The target is choline-phosphate cytidylyltransferase from Agaricineae.

Target sequence: MEATLSDDDYDVVSNPGDLSLDASVGDLHARNLTVWEPQPCPASSNKIPAIKWTAAEIQEYVRKVAGERCTGVNKVFRIYVDGCFDTFTASHALQLRQAKLSFPEVQLFVGVFSDQTIRQHNYEPSISEEERYELVRHCRWVDEIIPDAPWKLDDDFLRKNLVDFVAIEEGASVNPTYDKIRVIGYDEVKRLGKAIPTRRIVGVQQPLGPRSNSPTPSTASPSTPRPPSPPEDFTNRLHLGCAL

Starting minibinder sequence: PQYFNLKEDIEEFYNVLSFLVFTETKKKIEKIAEELIKKAKDPENLWAVIDDNYLYFYYKGEVIESIKLIQ

In silico complex, binder last:
Amino acid sequence: MEATLSDDDYDVVSNPGDLSLDASVGDLHARNLTVWEPQPCPASSNKIPAIKWTAAEIQEYVRKVAGERCTGVNKVFRIYVDGCFDTFTASHALQLRQAKLSFPEVQLFVGVFSDQTIRQHNYEPSISEEERYELVRHCRWVDEIIPDAPWKLDDDFLRKNLVDFVAIEEGASVNPTYDKIRVIGYDEVKRLGKAIPTRRIVGVQQPLGPRSNSPTPSTASPSTPRPPSPPEDFTNRLHLGCAL
Amino acid sequence: PQYFNLKEDIEEFYNVLSFLVFTETKKKIEKIAEELIKKAKDPENLWAVIDDNYLYFYYKGEVIESIKLIQ
């Protein structure tokens, strides 16, 4: 006899294929249900290795970099990522996936720069901040967005939002071609011991970001002298095991 | 502590280092590592060890350089 359920009895039920354990029942429905993802397309997985990275592999790399700073037992970590997200790309989604999977339990907060903030730093957005907020909010990895995020991170912002770690793409915080004010903020995050990595993603087009309002390409005449011919350093060495 | 063989693990060492030091400090450390690799008779015995807030370079079991990562 199958009874019809009323709307008042609606609750979130685990998938049938996931029925396994009845250890601690009270919060099974709330815990870890938001991290499920569909299987990736095989063609995409072949081209983009980051799609195959497991939570365990991501967490291992985070632990390697963060060391003892990551020692929280049974804790939901509040992880922060920021950006323009102009426009939102597969590269962004895969970075956010790494941030969401960086610990066993994560609340992922994503700061999105306002149009005014982008323009104050001499860039021009291609879509409005409202559209960028909406795009990021719909990413399955994102738990909450912070609109009008600060361009330069500092301790006051991280404390106000109870941020445990800021996830920073590999290379971004030390690349001299990145915006210098943002680099200063990321160096402050490192000084506070709150920086964790996301690995660089290959096989995707990198986000273009907002356009620069200061297009001054250096077209100075090449005054570089012709390099001298190199000495013969034999790249095809015979008996290659003879060196140091 | 984290251990990096400078010959085998140099890229992993630089990646980890990029999260532990400021931009100018990383450039200095990379130069030191490249000089050590170039000058060592047995580069296979060069190690970088990150322990707490310090980086140590070891050659054949002896510390040859010590660098504080972030103040």

All structures and outcomes described here are computed predictions, untested by experiment.

## Candidate 1

The binder with glutamate 12 to phenylalanine and leucine 20 to alanine is predicted to be comparable to the starting design. Both mutations lie in helix 1. Neither design docks reliably, so there are no contacts to compare, and the starting design remains the parent sequence.

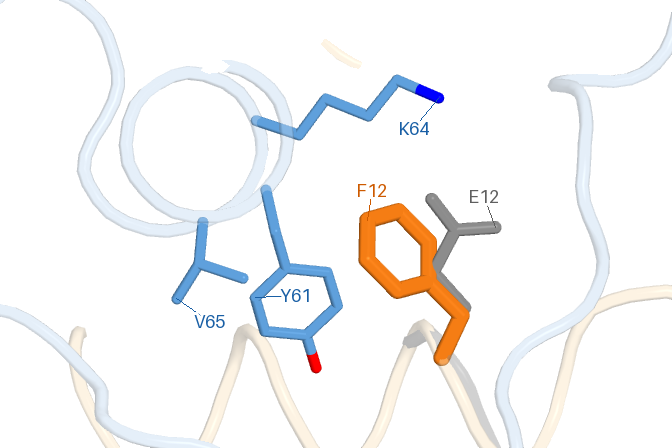
Glutamate 12 (gray, old binder overlaid on the new pose) to phenylalanine (orange), with target Tyr61, Lys64 and Val65 (blue). These views use one predicted model apiece and draw its polar contacts as dashes; only those that persist from model to model count as bonds in the text.

## Candidate 2

Asparagine 15 to arginine and phenylalanine 19 to glutamine, both in helix 1, amount to a predicted setback. The binder's placement remains uncertain, so contacts cannot explain the result. Both mutations are dropped.

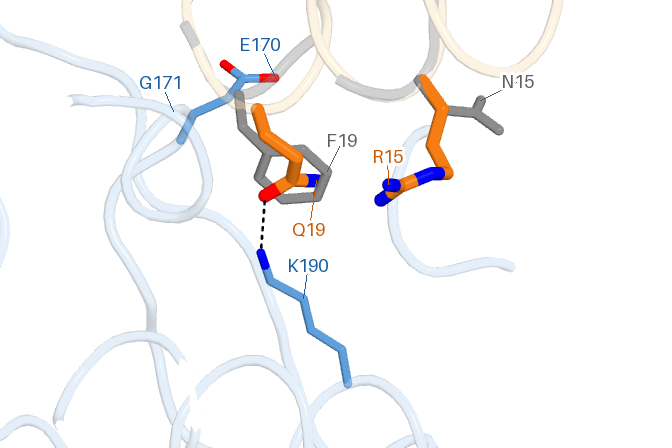
Asparagine 15 to arginine and phenylalanine 19 to glutamine, overlaid on the new pose near target Glu170, Gly171 and Lys190.

## Candidate 3

For leucine 36 to tyrosine, the computed verdict is neutral. An aromatic side chain at this helix 2 position leaves the docking unresolved, and the parent sequence stands.

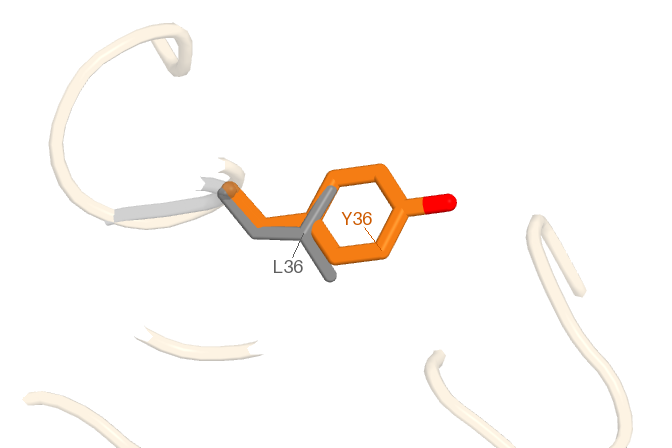
Leucine 36 to tyrosine, overlaid on the new pose, with no target residue close enough to show.

## Candidate 4

Against the target, phenylalanine 19 to tyrosine makes for a better predicted binder. A well-defined complex emerges, with Tyr19 resting against target Val65, Ile168, Ile196 and Pro197 and hydrogen bonding to the backbone of Ile168 and Glu170. The only addition is a hydroxyl, which probably fixes the ring within this hydrophobic patch. The mutation is kept.

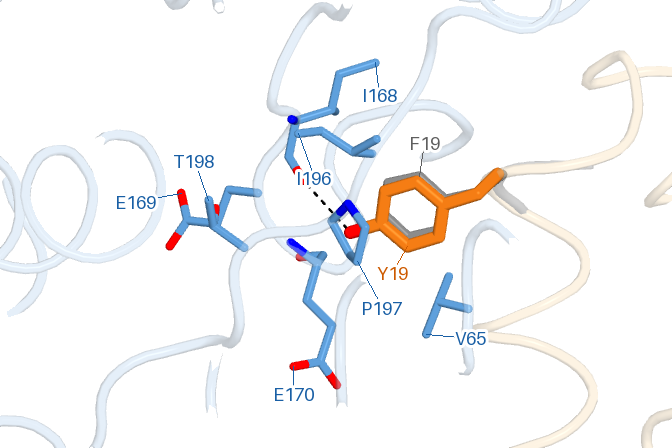
Phenylalanine 19 to tyrosine, overlaid on the new pose among target Val65, Ile168, Glu170, Ile196 and Pro197.

## Candidate 5

With asparagine 15 to proline and tyrosine 56 to aspartate, the binder is a weaker predicted hit than the parent sequence. Previously, Asn15 hydrogen bonds to target Tyr61 and touches Glu170, while Tyr56 in strand 3 meets target Pro228. Reliable docking is now lost. Proline may distort helix 1 and aspartate may forfeit nonpolar packing, but their effects are not separated. Neither is kept.

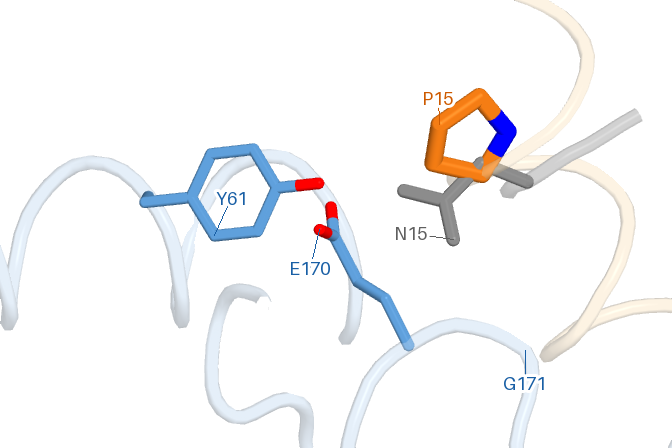
Asparagine 15 to proline, beside target Tyr61, Glu170 and Gly171.

## Candidate 6

Lysine 26 to phenylalanine is a modelled setback. Lys26, in helix 2, lies against target Val174, whereas the candidate has no dependable placement. The contacts do not show why, and the mutation is set aside.

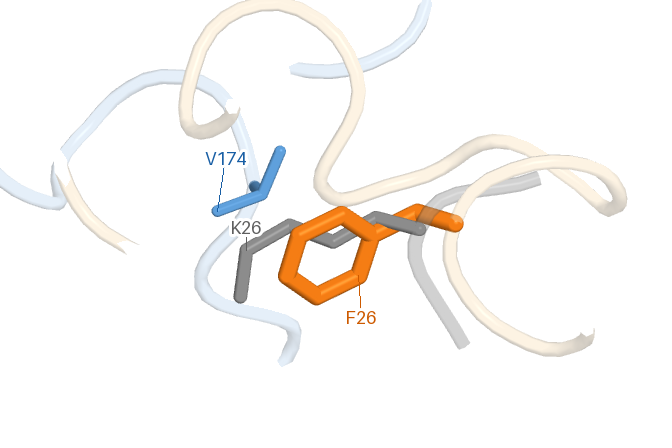
Lysine 26 to phenylalanine, superimposed on the parent's pose beside target Val174.

## Candidate 7

For phenylalanine 22 to leucine, the verdict is a predicted gain. Either side chain at this loop position contacts target Asp187 and Arg191. The binder shifts, bringing its Tyr59 and Ile64 onto target Leu244, while its Tyr56 and Ile70 leave target Pro228 and Arg191, respectively. The smaller leucine may allow better seating, and it is carried forward.

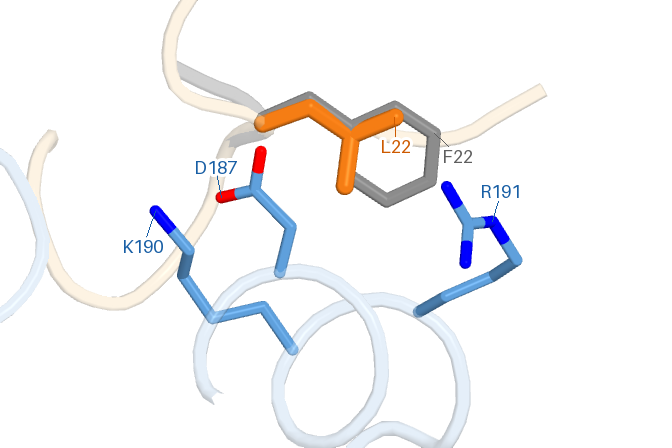
Phenylalanine 22 to leucine, overlaid on the new pose near target Asp187, Lys190 and Arg191.

## Candidate 8

Serine 18 to glutamine leaves predicted binding essentially unchanged. In helix 1, Ser18 touches target Val174, and its backbone hydrogen bonds to Ser173 and Lys190. Glutamine trades the Ser173 bond for one to the target's Gly171 backbone and reaches Glu170, but the pose shifts and binder Asn15 loses target Tyr61 and Glu170. These changes may cancel out. Serine stays.

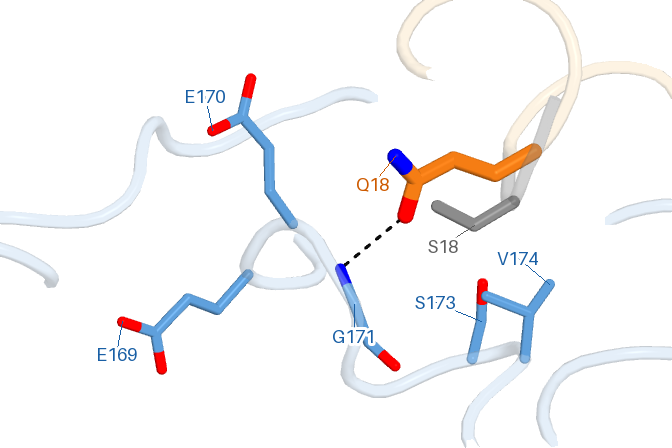
Serine 18 to glutamine, with target Glu170, Gly171, Ser173 and Val174.

## Candidate 9

The binder with valine 21 to isoleucine is predicted to be weaker than the parent sequence. This loop residue keeps its backbone hydrogen bond to target Lys190, but a shift takes binder Tyr59 and Ile64 off target Leu244. New contacts from binder Val16 to target Val65 and binder Ile70 to target Lys190 apparently fail to compensate. The extra bulk may disturb the loop, and the mutation is discarded.

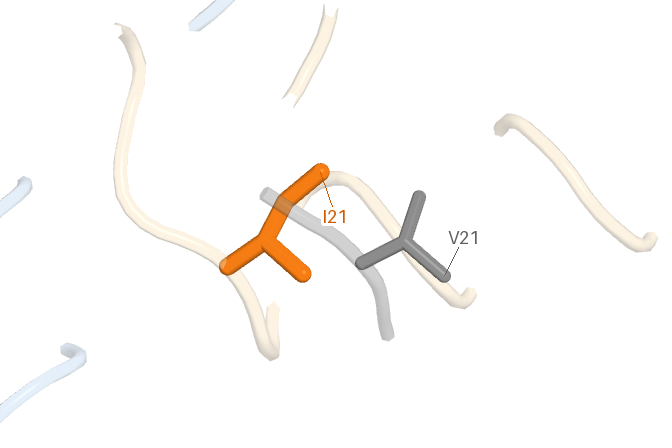
Valine 21 to isoleucine, with no target residue near enough to draw.

## Candidate 10

Leucine 20 to lysine and valine 21 to alanine together give a large predicted improvement. Leu20 only grazes target Val65 and Lys190, whereas Lys20 rests on target Ala66. Ala21 preserves the backbone bond to Lys190. As the binder resettles, its Tyr3, Val16 and Tyr56 meet target Arg226, Val65 and Phe234, respectively. Less bulk at position 21 may ease the fit, although neither mutation is tested alone. Both enter the parent sequence.

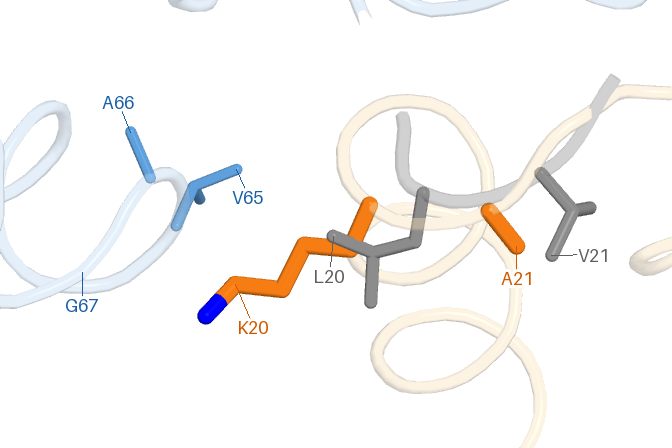
Leucine 20 to lysine and valine 21 to alanine, near target Val65, Ala66 and Gly67.

## Candidate 11

For serine 18 to glutamine in this new background, the computed verdict is a loss. Glutamine retains serine's contacts and again reaches target Glu170 and Gly171, while binder Thr23 gains a bond to the target's Ser173 backbone. However, binder Val16 and Lys20 lose their packing on target Val65 and Ala66, which may outweigh the added bonds. Serine is retained.

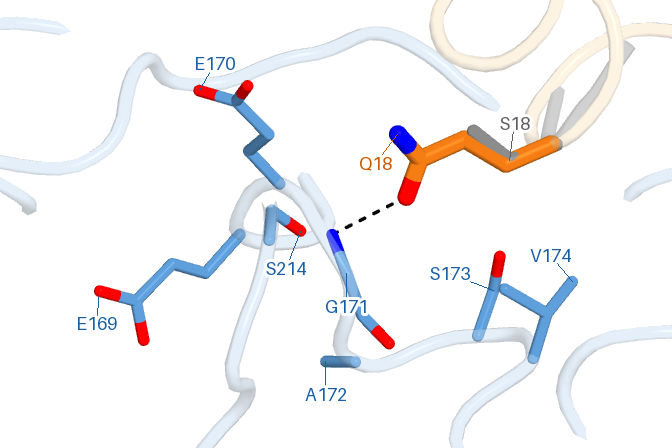
Serine 18 to glutamine, alongside target Glu169 through Val174 and Ser214.

## Candidate 12

Tyrosine 19 to leucine, tryptophan 47 to phenylalanine and isoleucine 64 to tyrosine make for a far worse predicted binder. Leu19 still touches target Val65 and Pro197 but lacks tyrosine's hydrogen bonds. In strand 2, Phe47 loses tryptophan's packing along target Thr224 to Pro227. Binder position 64, in strand 4, stays peripheral. The losses at 19 and 47 are plausible causes, though the pose also shifts and no mutation is isolated. All are dropped.

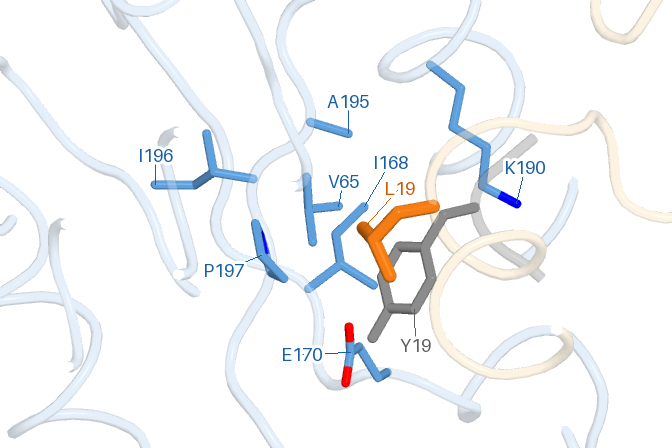
Tyrosine 19 to leucine, among target Val65, Ile168, Glu170, Ile196 and Pro197.

## Candidate 13

With asparagine 5 to threonine and tryptophan 47 to methionine, the binder is a far weaker predicted hit. Neither new residue holds a stable target contact, and the binder docks differently. Asn5, in strand 1, only brushes target Thr224, so losing the broad tryptophan ring against the proline-rich stretch seems the likelier cause. The parent sequence stands.

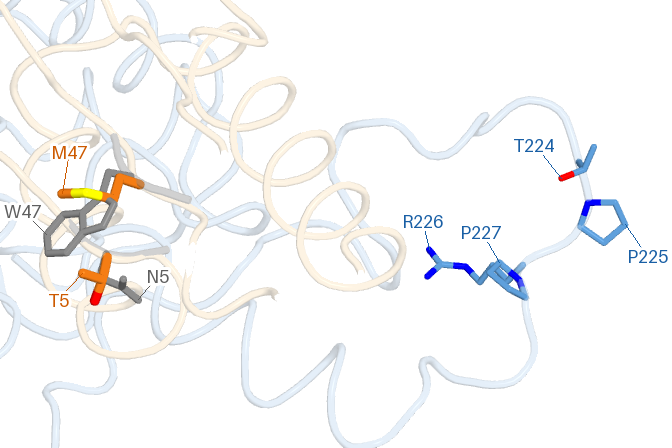
Asparagine 5 to threonine and tryptophan 47 to methionine, by target Thr224, Pro225, Arg226 and Pro227.

## Candidate 14

Valine 16 to isoleucine is modelled as a neutral change. In helix 1, valine's packing against target Val65 gives way to glancing contact with Lys64 and Val65. Binder Lys20 exchanges target Ala66 for a bond to the Val65 backbone, and binder Leu36 leaves target Leu244. The trade appears even, and the mutation is not adopted.

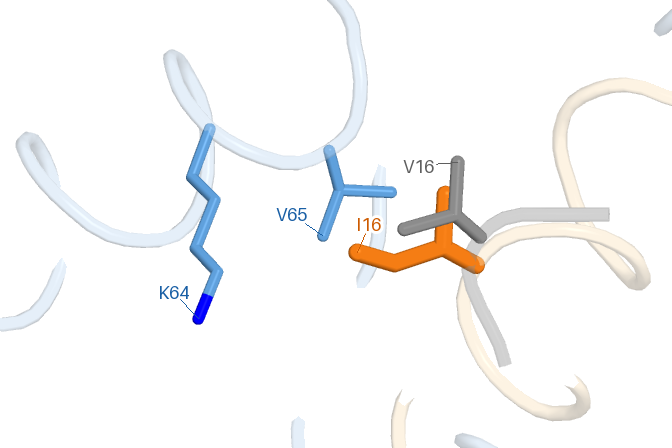
Valine 16 to isoleucine, beside target Lys64 and Val65.

## Candidate 15

For alanine 21 to glutamate, the verdict is a large predicted loss. Ala21 bonds through its backbone to target Lys190, but the candidate cannot be placed reliably. A longer, charged side chain may crowd the loop or repel target Asp187. Alanine stays.

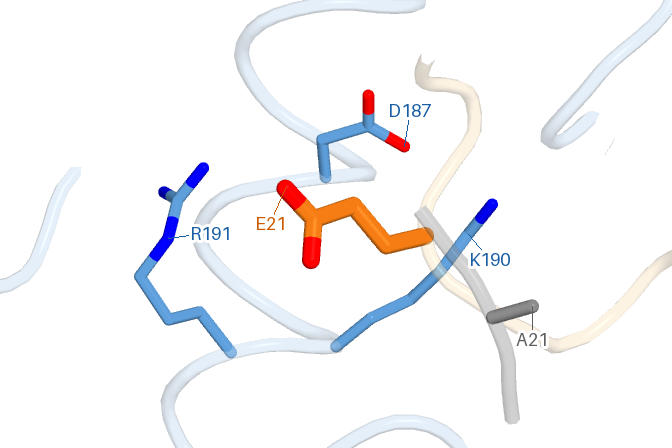
Alanine 21 to glutamate, superimposed on the parent's pose near target Asp187, Lys190 and Arg191.

## Candidate 16

Glutamine 2 to leucine, valine 16 to isoleucine and lysine 26 to phenylalanine make for a better predicted binder. In strand 1, Leu2 replaces a hydrogen bond to the target's Lys64 backbone with packing against that residue, which Ile16 also contacts. Phe26 takes lysine's place on target Val174. In the shifted pose, binder Lys20 and Thr23 gain bonds to the target backbone, while contacts with target Tyr61, Ala66 and Arg226 are lost.

Nonpolar packing along Lys64 may help. Since Ile16 alone is neutral and Phe26 alone is unfavorable in an earlier parent sequence, the gain may reflect Leu2 or the combination. All three are kept.

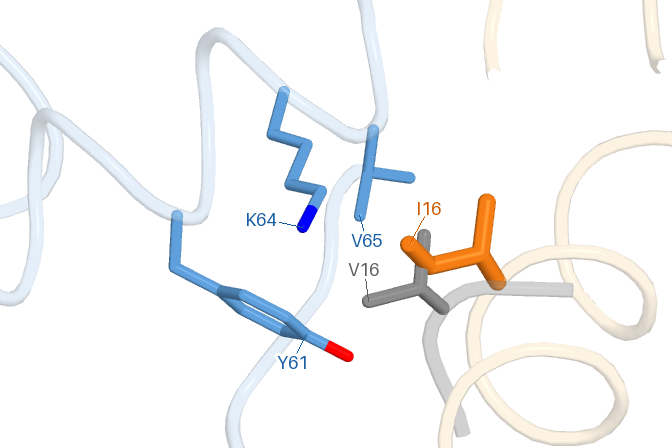
Valine 16 to isoleucine, with target Tyr61, Lys64 and Val65.

## What the predictions favor

Candidate 16 is the best design overall, with a confidently modelled interface and far better predicted binding than the start.

Final sequence: PLYFNLKEDIEEFYNILSYKALTETFKKIEKIAEELIKKAKDPENLWAVIDDNYLYFYYKGEVIESIKLIQ

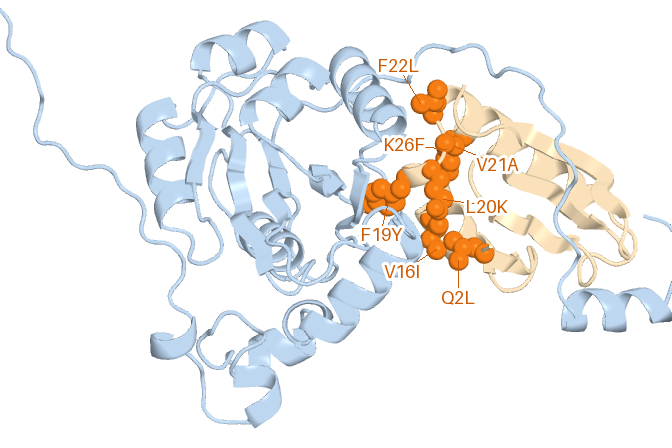
The final complex, with the target pale blue, the binder pale orange and side chains that differ from the start as orange spheres.

The predictions favor an interface centered on binder positions 18 to 23. Tyrosine at 19 supplies both a ring for target Val65, Ile168, Ile196 and Pro197 and a hydroxyl for the adjacent backbone. Serine at 18 and alanine at 21 suit positions that bond to target Lys190 through their own backbone. Leucine is preferred to phenylalanine at 22, against target Asp187 and Arg191, and binder Thr23 hydrogen bonds to target Ser173 and Asp187.

Around this center, nonpolar Leu2 and Ile16 and a salt bridge from Glu12 engage target Lys64. Binder Asn15, Lys20 and Phe26 meet target Glu170, Val65 and Val174, respectively, while the binder's aromatic Tyr58 and Tyr59 rest on target Phe234 and Leu244.

The predictions discourage bulky or acidic residues at 21 and show no benefit from glutamine at 18. On the evidence of combined mutations only, they also disfavor proline at 15 and replacing Tyr19 or Trp47, although Trp47 is not among the final contacts.